Client: My target is a Streptomyces ParB/Srx family N-terminal domain-containing protein: MLGIIPTATVLDMLTVDDDDTPDALYVRDVLDHKRRSEHYPHLLEEIRQDGLALPIMIRTYNGRPWLVDGHHRVAAAIDLGITSLVWSDLPVELEDRPHNPMMRGGWGPYRPAA

My starting minibinder is: MKKKEKLSADEVFELLAENGGDVIKKVFSESKVESLYVVTKDEDGEIIYFKIRREGDKVTVKAFNRDKKLLDEVTVTFEKFLELLS

Co-folded model of the target and the binder:
């Protein structure tokens, strides 16, 4: 499924990205760390010029929405004043990680309220 | 089990229309986005990747399988693109 979601709504989602931020629960909690990555300035400029081409990935686990992929893109959206994001609940590309939610049961599609 | 080695133009737009066609139309009509990646799944569960690029009045749609092999490339006018996704 493909959709459009307010950037601010994504900030309140749970994050799967806790390897480098072990106290993080929410997407908002990891963005400063993502901004410090080596590739972030290049990503930011690429998005500024061409817009966001790659949807963020949102899936459901235990009835709750989780951002599975796209944390750097959310950080860039905030920094560039982009107020809505395109999202997908299908995998685009995932890195192999020991706690990758795509490798565990209990995950399902994202179904925003009708 | 049949594995797709290529897609027809009709199959390309059918998959896109079924996998968020209204969102795709909105993105290219209401923003300055030049490219969008869309992930779809066919009846057999195979992941099909689309790269959609708008260059003025032309829209190019490239479809790739899970191994990133090009299955089809279609160029249409933007008006036809909107029609085919409706």

Consultant: All structures and binding effects discussed here are computed, not measured.

Client: In the binder, loop residue Val33 grazes target Asp50 and Leu52. On strand 1, Leu36 rests on target Pro55, while Tyr37 meets target Leu54 and shares a backbone hydrogen bond with Ala53. Can I order Val33 to Asp, Leu36 to Arg and Tyr37 to Ala without losing binding?

Consultant: No, predicted binding drops, and no reliable bound structure emerges. Adding charges and removing a ring may spoil a nonpolar patch, though the effects can't be separated. The start remains our baseline.

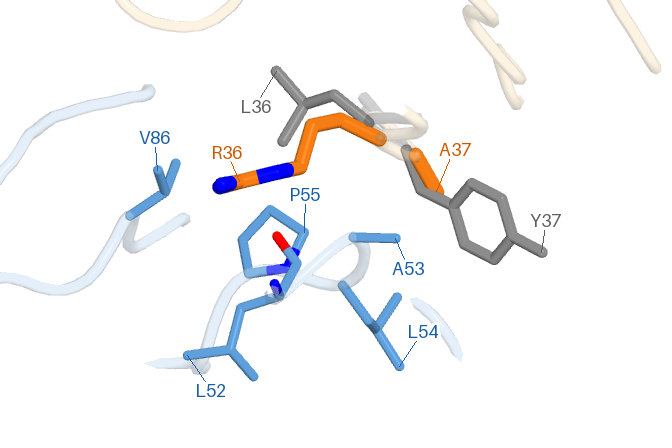
Binder Tyr37 to Ala and Leu36 to Arg are overlaid on the earlier pose near target Ala53 to Pro55, with old side chains gray, new ones orange and target residues blue. Dashes in these pictures mark polar contacts in a single prediction; some don't hold up in repeat predictions, and the text doesn't count them.

Client: My Val23, on helix 2, contacts target Leu2, Gly3 and Ile4. My loop Ser8 has no steady partner, and Thr40 on strand 1 brushes target Leu90. Tighter or looser after Ser8 to Thr, Val23 to Pro and Thr40 to Asp?

Consultant: Looser, as modelled, with the binder's placement uncertain. Proline lacks the backbone hydrogen a helix needs, making it a plausible but unproven cause.

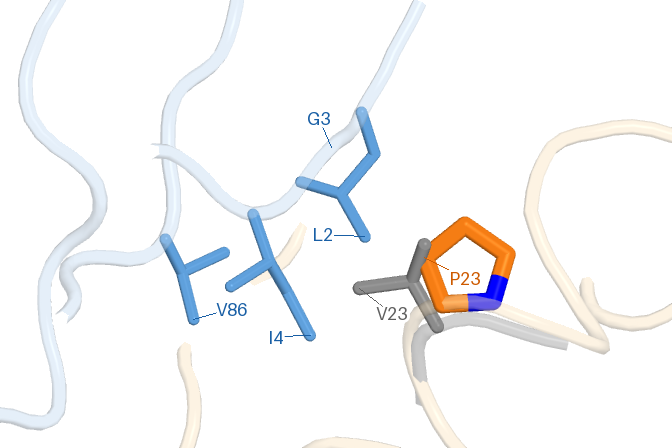
Binder Val23 to Pro appears beside target Leu2, Gly3 and Ile4.

Client: Does Leu36 to Lys alone, at the contact with target Pro55, make this binder stickier?

Consultant: No, it is predicted to be far less sticky, and it finds no convincing pose. This nonpolar spot probably offers little to compensate lysine's charge for leaving water.

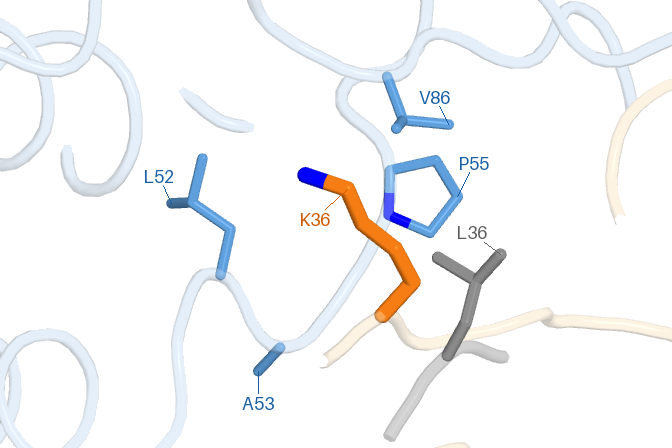
Binder Leu36 to Lys is shown near target Pro55 and Val86.

Client: I'm planning Val39 to Pro on strand 1, where valine lies against target Leu90, Pro91 and Val92. What happens to binding?

Consultant: Computed binding increases greatly, and this becomes the baseline. Proline keeps those partners and adds target Ser88. Its compact ring likely fits this surface while holding the backbone in a suitable shape.

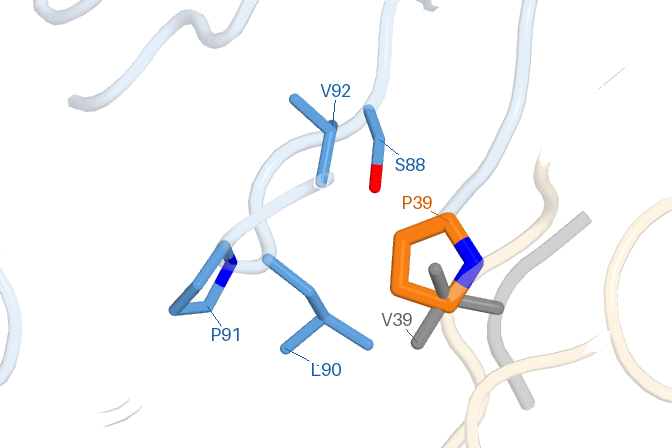
Binder Val39 to Pro faces target Ser88, Leu90, Pro91 and Val92.

Client: My Val38, on strand 1, touches target Leu2. On strand 2, Tyr49 meets target Glu93 and Leu94, while my Lys51 has no lasting contact. Do Val38 to Glu, Tyr49 to Val and Lys51 to Gly sacrifice strength?

Consultant: Yes, predicted strength is sacrificed. Glu38 still touches Leu2, and Val49 meets target Val92 and Leu94. Elsewhere, binder Lys32 loses its hydrogen bond to target Arg48, and binder Val33 and Leu36 leave target Gly51 and Pro55. A charge beside leucine or a flexible glycine within a strand could each contribute.

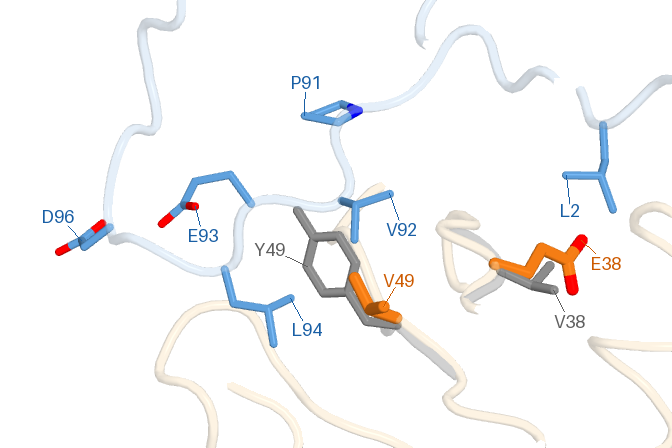
Binder Tyr49 to Val and Val38 to Glu appear with target Leu2, Val92 and Leu94.

Client: My loop Gly20 skims target Leu2, Pro39 covers target Ser88 and Leu90 through Val92, and Tyr49 meets target Glu93 and Leu94. Can I safely order Gly20 to Ile, Pro39 to Trp and Tyr49 to Phe?

Consultant: No, binding is expected to drop sharply, with no trustworthy pose. Tryptophan may be too bulky for proline's site, although this round doesn't isolate it.

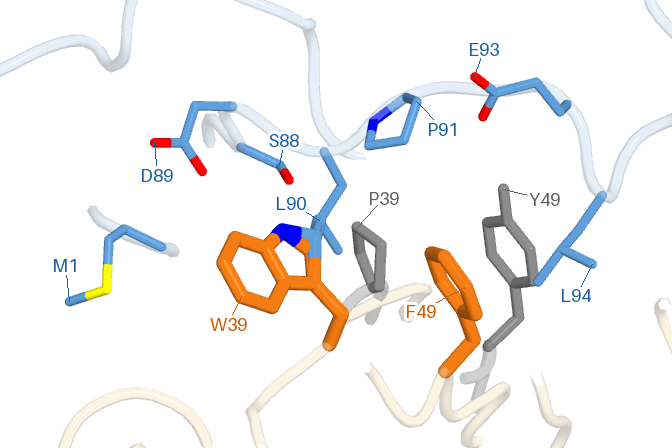
Binder Pro39 to Trp and Tyr49 to Phe are drawn with target Leu90, Pro91 and Leu94.

Client: My loop Glu34 sits near the similarly charged target Asp50, Leu36 rests on target Pro55, and loop Asn65 grazes target Leu94. Tighter or looser after Glu34 to Asp, Leu36 to Ile and Asn65 to Ser?

Consultant: Looser, by prediction. Asp34 and Ser65 only brush those neighbours, Ile36 shifts to target Val86, and binder Lys32 loses its hydrogen bond. Isoleucine branches closer to the backbone than leucine and may fit less well, but the other replacements could matter too.

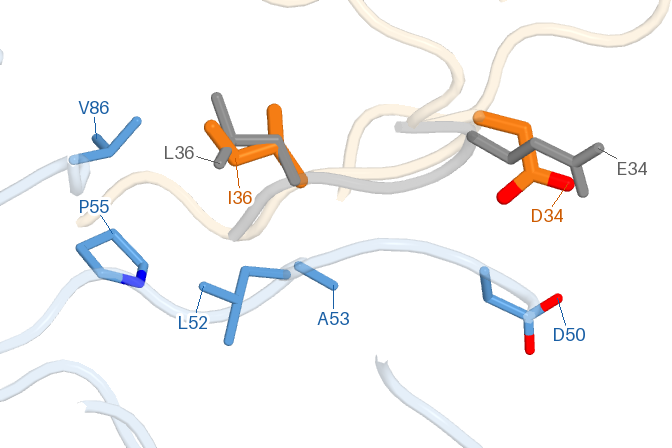
Binder Leu36 to Ile and Glu34 to Asp appear near target Asp50, Pro55 and Val86.

Client: My Val23 contacts target Leu2 through Ile4. In my loops, Lys32 hydrogen-bonds to the backbone of target Arg48, and Arg66 has no steady partner. Do Val23 to Trp, Lys32 to Ser and Arg66 to Leu make it stickier?

Consultant: No, much less sticky in the model, which cannot place it reliably. Crowding by tryptophan and loss of lysine's reach are both possible reasons.

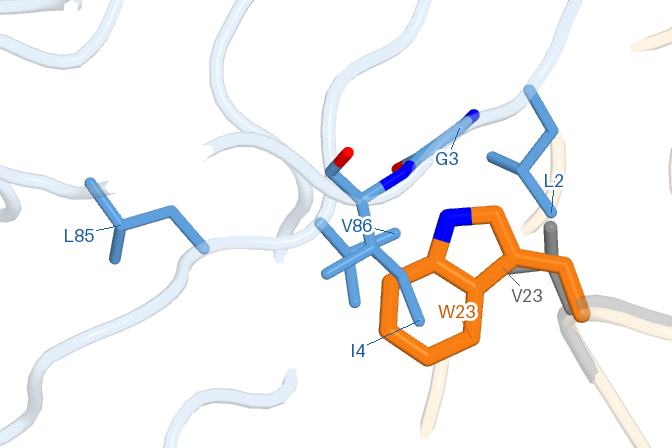
Binder Val23 to Trp is overlaid on the earlier pose beside target Leu2, Gly3 and Ile4.

Client: I'm planning Tyr37 to Pro. The tyrosine lies against target Ala53 and Leu54, bonding backbone to backbone with Ala53. What happens?

Consultant: Predicted binding decreases greatly. Pro37 touches target Pro55 and Val92, and binder Val33 and Phe64 gain contacts, but the backbone bond disappears. Proline cannot donate a backbone hydrogen bond and distorts strands, which likely breaks this pairing.

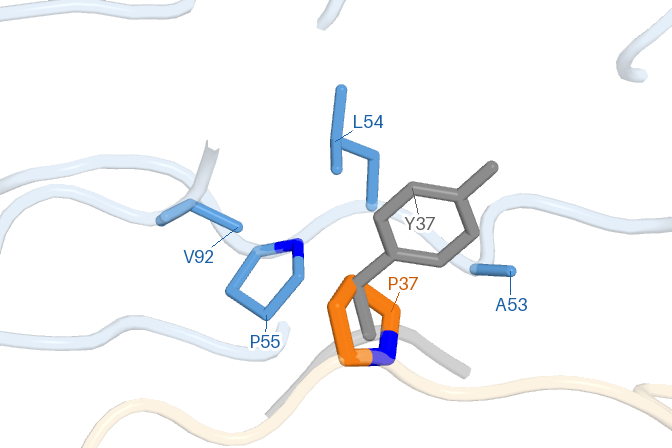
Binder Tyr37 to Pro is shown with target Ala53, Leu54, Pro55 and Val92.

Client: Does Glu34 to Ala, removing the negative charge near target Asp50, sacrifice strength?

Consultant: No, computed strength is roughly preserved, and the baseline stays. Ala34 hardly reaches Asp50, which forms a salt bridge with binder Arg53. Binder Lys32 and Val33 lose their contacts, perhaps cancelling that benefit.

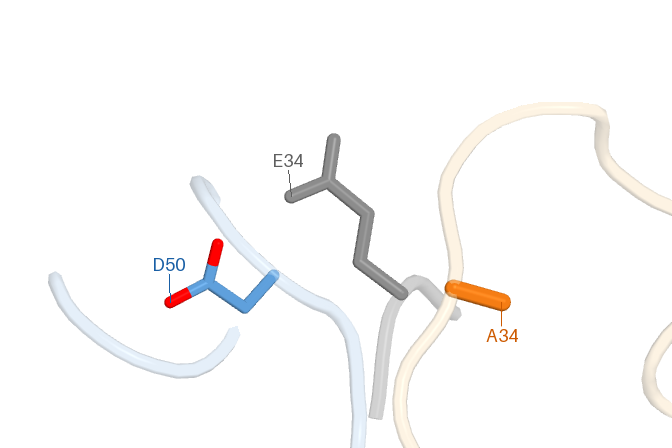
Binder Glu34 to Ala appears beside target Asp50.

Client: My Tyr37 pairs with target Ala53, Pro39 covers the patch around target Leu90, and Phe64 on strand 3 has no stable contact. Can I order Tyr37 to Phe, Pro39 to Val and Phe64 to Tyr without worry?

Consultant: No, expected binding falls steeply, and no dependable pose remains. Undoing the favorable proline probably explains some of that, though the other replacements may contribute.

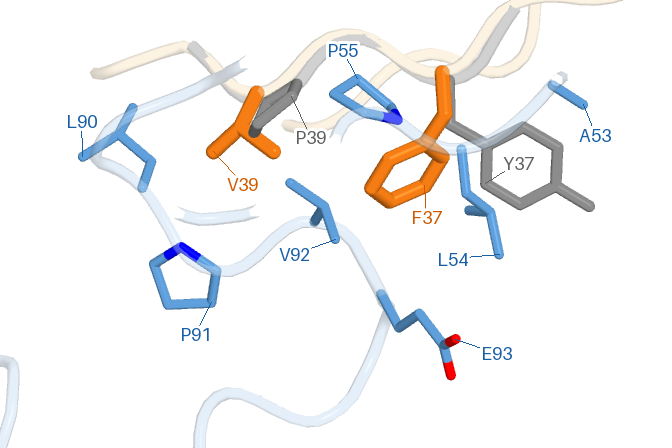
Binder Tyr37 to Phe and Pro39 to Val are overlaid on the earlier pose near target Ala53, Leu54 and Leu90.

Client: Tighter or looser after Tyr37 to Ile alone, at the contact with target Ala53 and Leu54?

Consultant: Neither, really, in the prediction, so the baseline keeps tyrosine. Isoleucine retains the Ala53 backbone bond and the Leu54 contact, while binder Tyr49 gains a hydrogen bond to the backbone of target Pro91. Backbone pairing seems to matter more here than an aromatic ring.

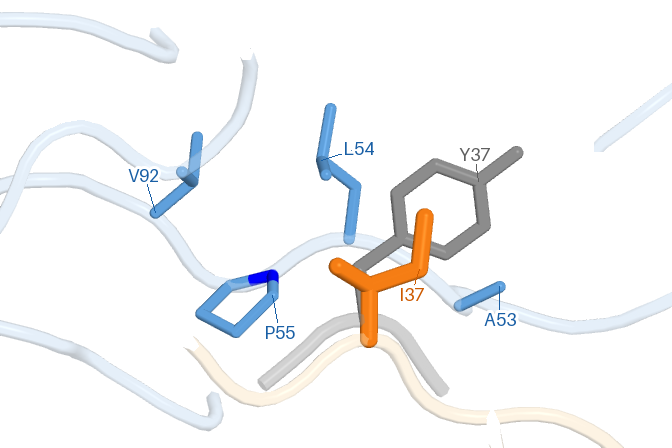
Binder Tyr37 to Ile faces target Ala53 and Leu54.

Client: Does Tyr49 to Glu, where the ring lies against target Glu93 and Leu94, make the binder stickier?

Consultant: No, it is modelled as about equally sticky and isn't carried forward. Glu49 hydrogen-bonds to the backbone of Glu93, while binder Lys68 leaves target Leu94. The polar bond may make up for lost packing.

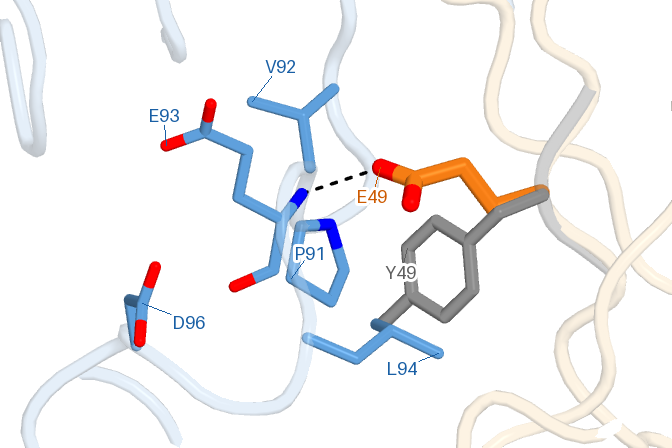
Binder Tyr49 to Glu is drawn with target Glu93 and Leu94.

Client: I'm planning Glu5 to Arg, Leu36 to Ile and Phe64 to Tyr. Leu36 touches target Pro55, while my loop Glu5 and strand Phe64 lack steady partners. What happens?

Consultant: Computed binding decreases greatly. Ile36 again moves to target Val86, and the other two still make no lasting contact. That adds suspicion about isoleucine without isolating it, and the contacts don't explain so large a drop.

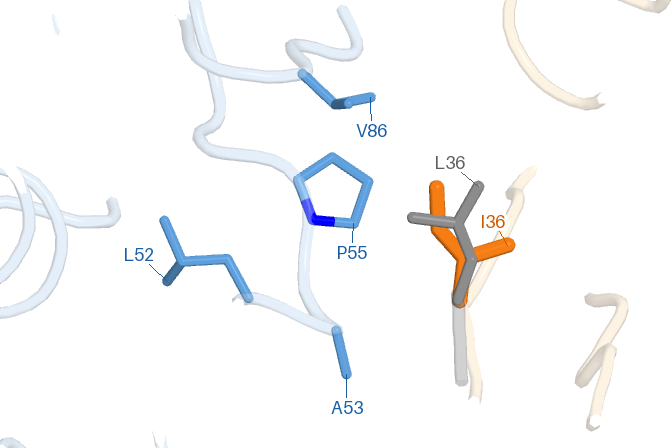
Binder Leu36 to Ile appears with target Pro55 and Val86.

Client: Does Lys32 to Ile sacrifice strength, given lysine's hydrogen bond to the backbone of target Arg48?

Consultant: No, predicted strength is about the same, leaving the baseline unchanged. Ile32 and binder Val27 now lean on target Ile4, and binder Val33 moves from target Gly51 to Leu52. Nonpolar contact apparently substitutes for the bond.

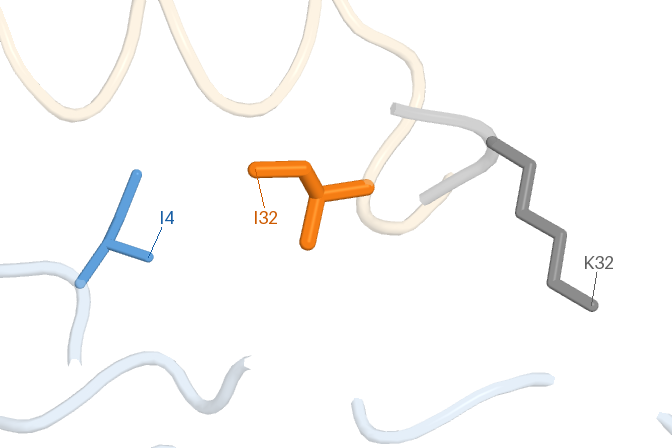
Binder Lys32 to Ile is shown near target Ile4, with the old binder overlaid on the new pose.

Client: On my strand 1, Ser35 grazes target Leu52 and Ala53, and Thr40 grazes target Leu90. My Arg66 has no regular partner. Can I order Ser35 to Ala, Thr40 to Val and Arg66 to Glu without losing binding?

Consultant: Yes, binding is predicted to improve, and all three enter the baseline. Their own contacts stay marginal or absent, while binder Phe64 gains target Leu94 and binder Leu36 leaves target Pro55. A less polar strand may suit this surface, but the contacts give no clear explanation, and no single replacement can take credit.

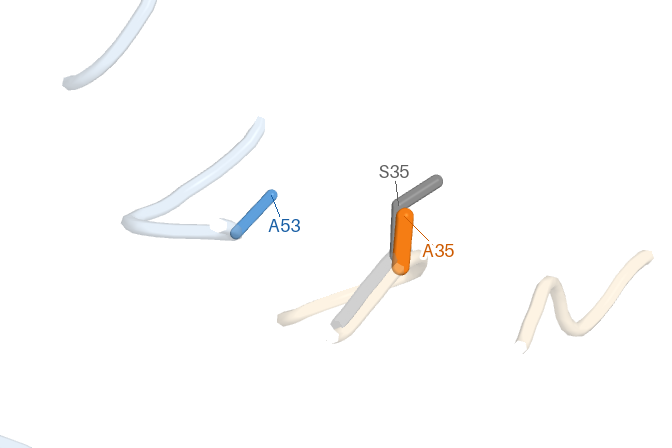
Binder Ser35 to Ala appears beside target Ala53.

Client: Tighter or looser after Pro39 to Met, where proline meets target Ser88, Leu90, Pro91 and Val92?

Consultant: Far looser, as computed. Methionine keeps only Leu90 and Val92. Binder Ile47 also loses target Pro91, and binder Tyr49 loses target Val92 and Leu94. The longer, flexible side chain probably disturbs how the neighbouring strand sits.

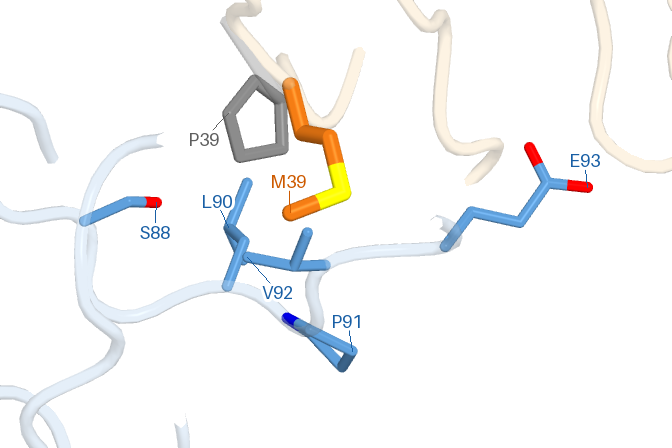
Binder Pro39 to Met faces target Ser88, Leu90, Pro91 and Val92.

Client: Which variant ranks highest overall?

Consultant: The one combining Ser35 to Ala, Val39 to Pro, Thr40 to Val and Arg66 to Glu. It has a confidently modelled interface and far better predicted binding than the start: MKKKEKLSADEVFELLAENGGDVIKKVFSESKVEALYVPVKDEDGEIIYFKIRREGDKVTVKAFNEDKKLLDEVTVTFEKFLELLS

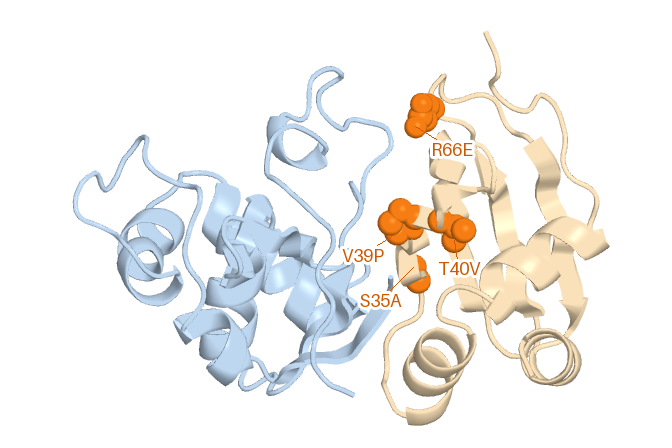
The whole final complex shows the target in pale blue and the binder in pale orange, with side chains that differ from the start as orange spheres.

Client: What does this target want from a binder?

Consultant: The predictions favor a largely nonpolar face built around strand 1. Binder position 39 does best with proline, against target Ser88 and Leu90 through Val92. Position 37 needs its backbone bond to target Ala53, with either tyrosine or isoleucine against Leu54. Leucine is the safest choice at 36, near target Pro55 and Val86, and Ala35, Val40 and Glu66 are favored as a set.

On one side, binder Val23, Ile24, Lys26 and Val38 cover the target's Leu2 to Ile4 stretch. On the other, binder Lys41, Ile47, Tyr49, Phe64 and Lys68 line the target loop from Leu90 to Leu94. The binder tolerates isoleucine at 32, alanine at 34 or glutamate at 49.

The predictions argue against lysine at 36, proline at 37 and methionine at 39. Isoleucine at 36, tryptophan at 39 and proline or tryptophan at 23 also look risky, though that evidence comes only from combined replacements.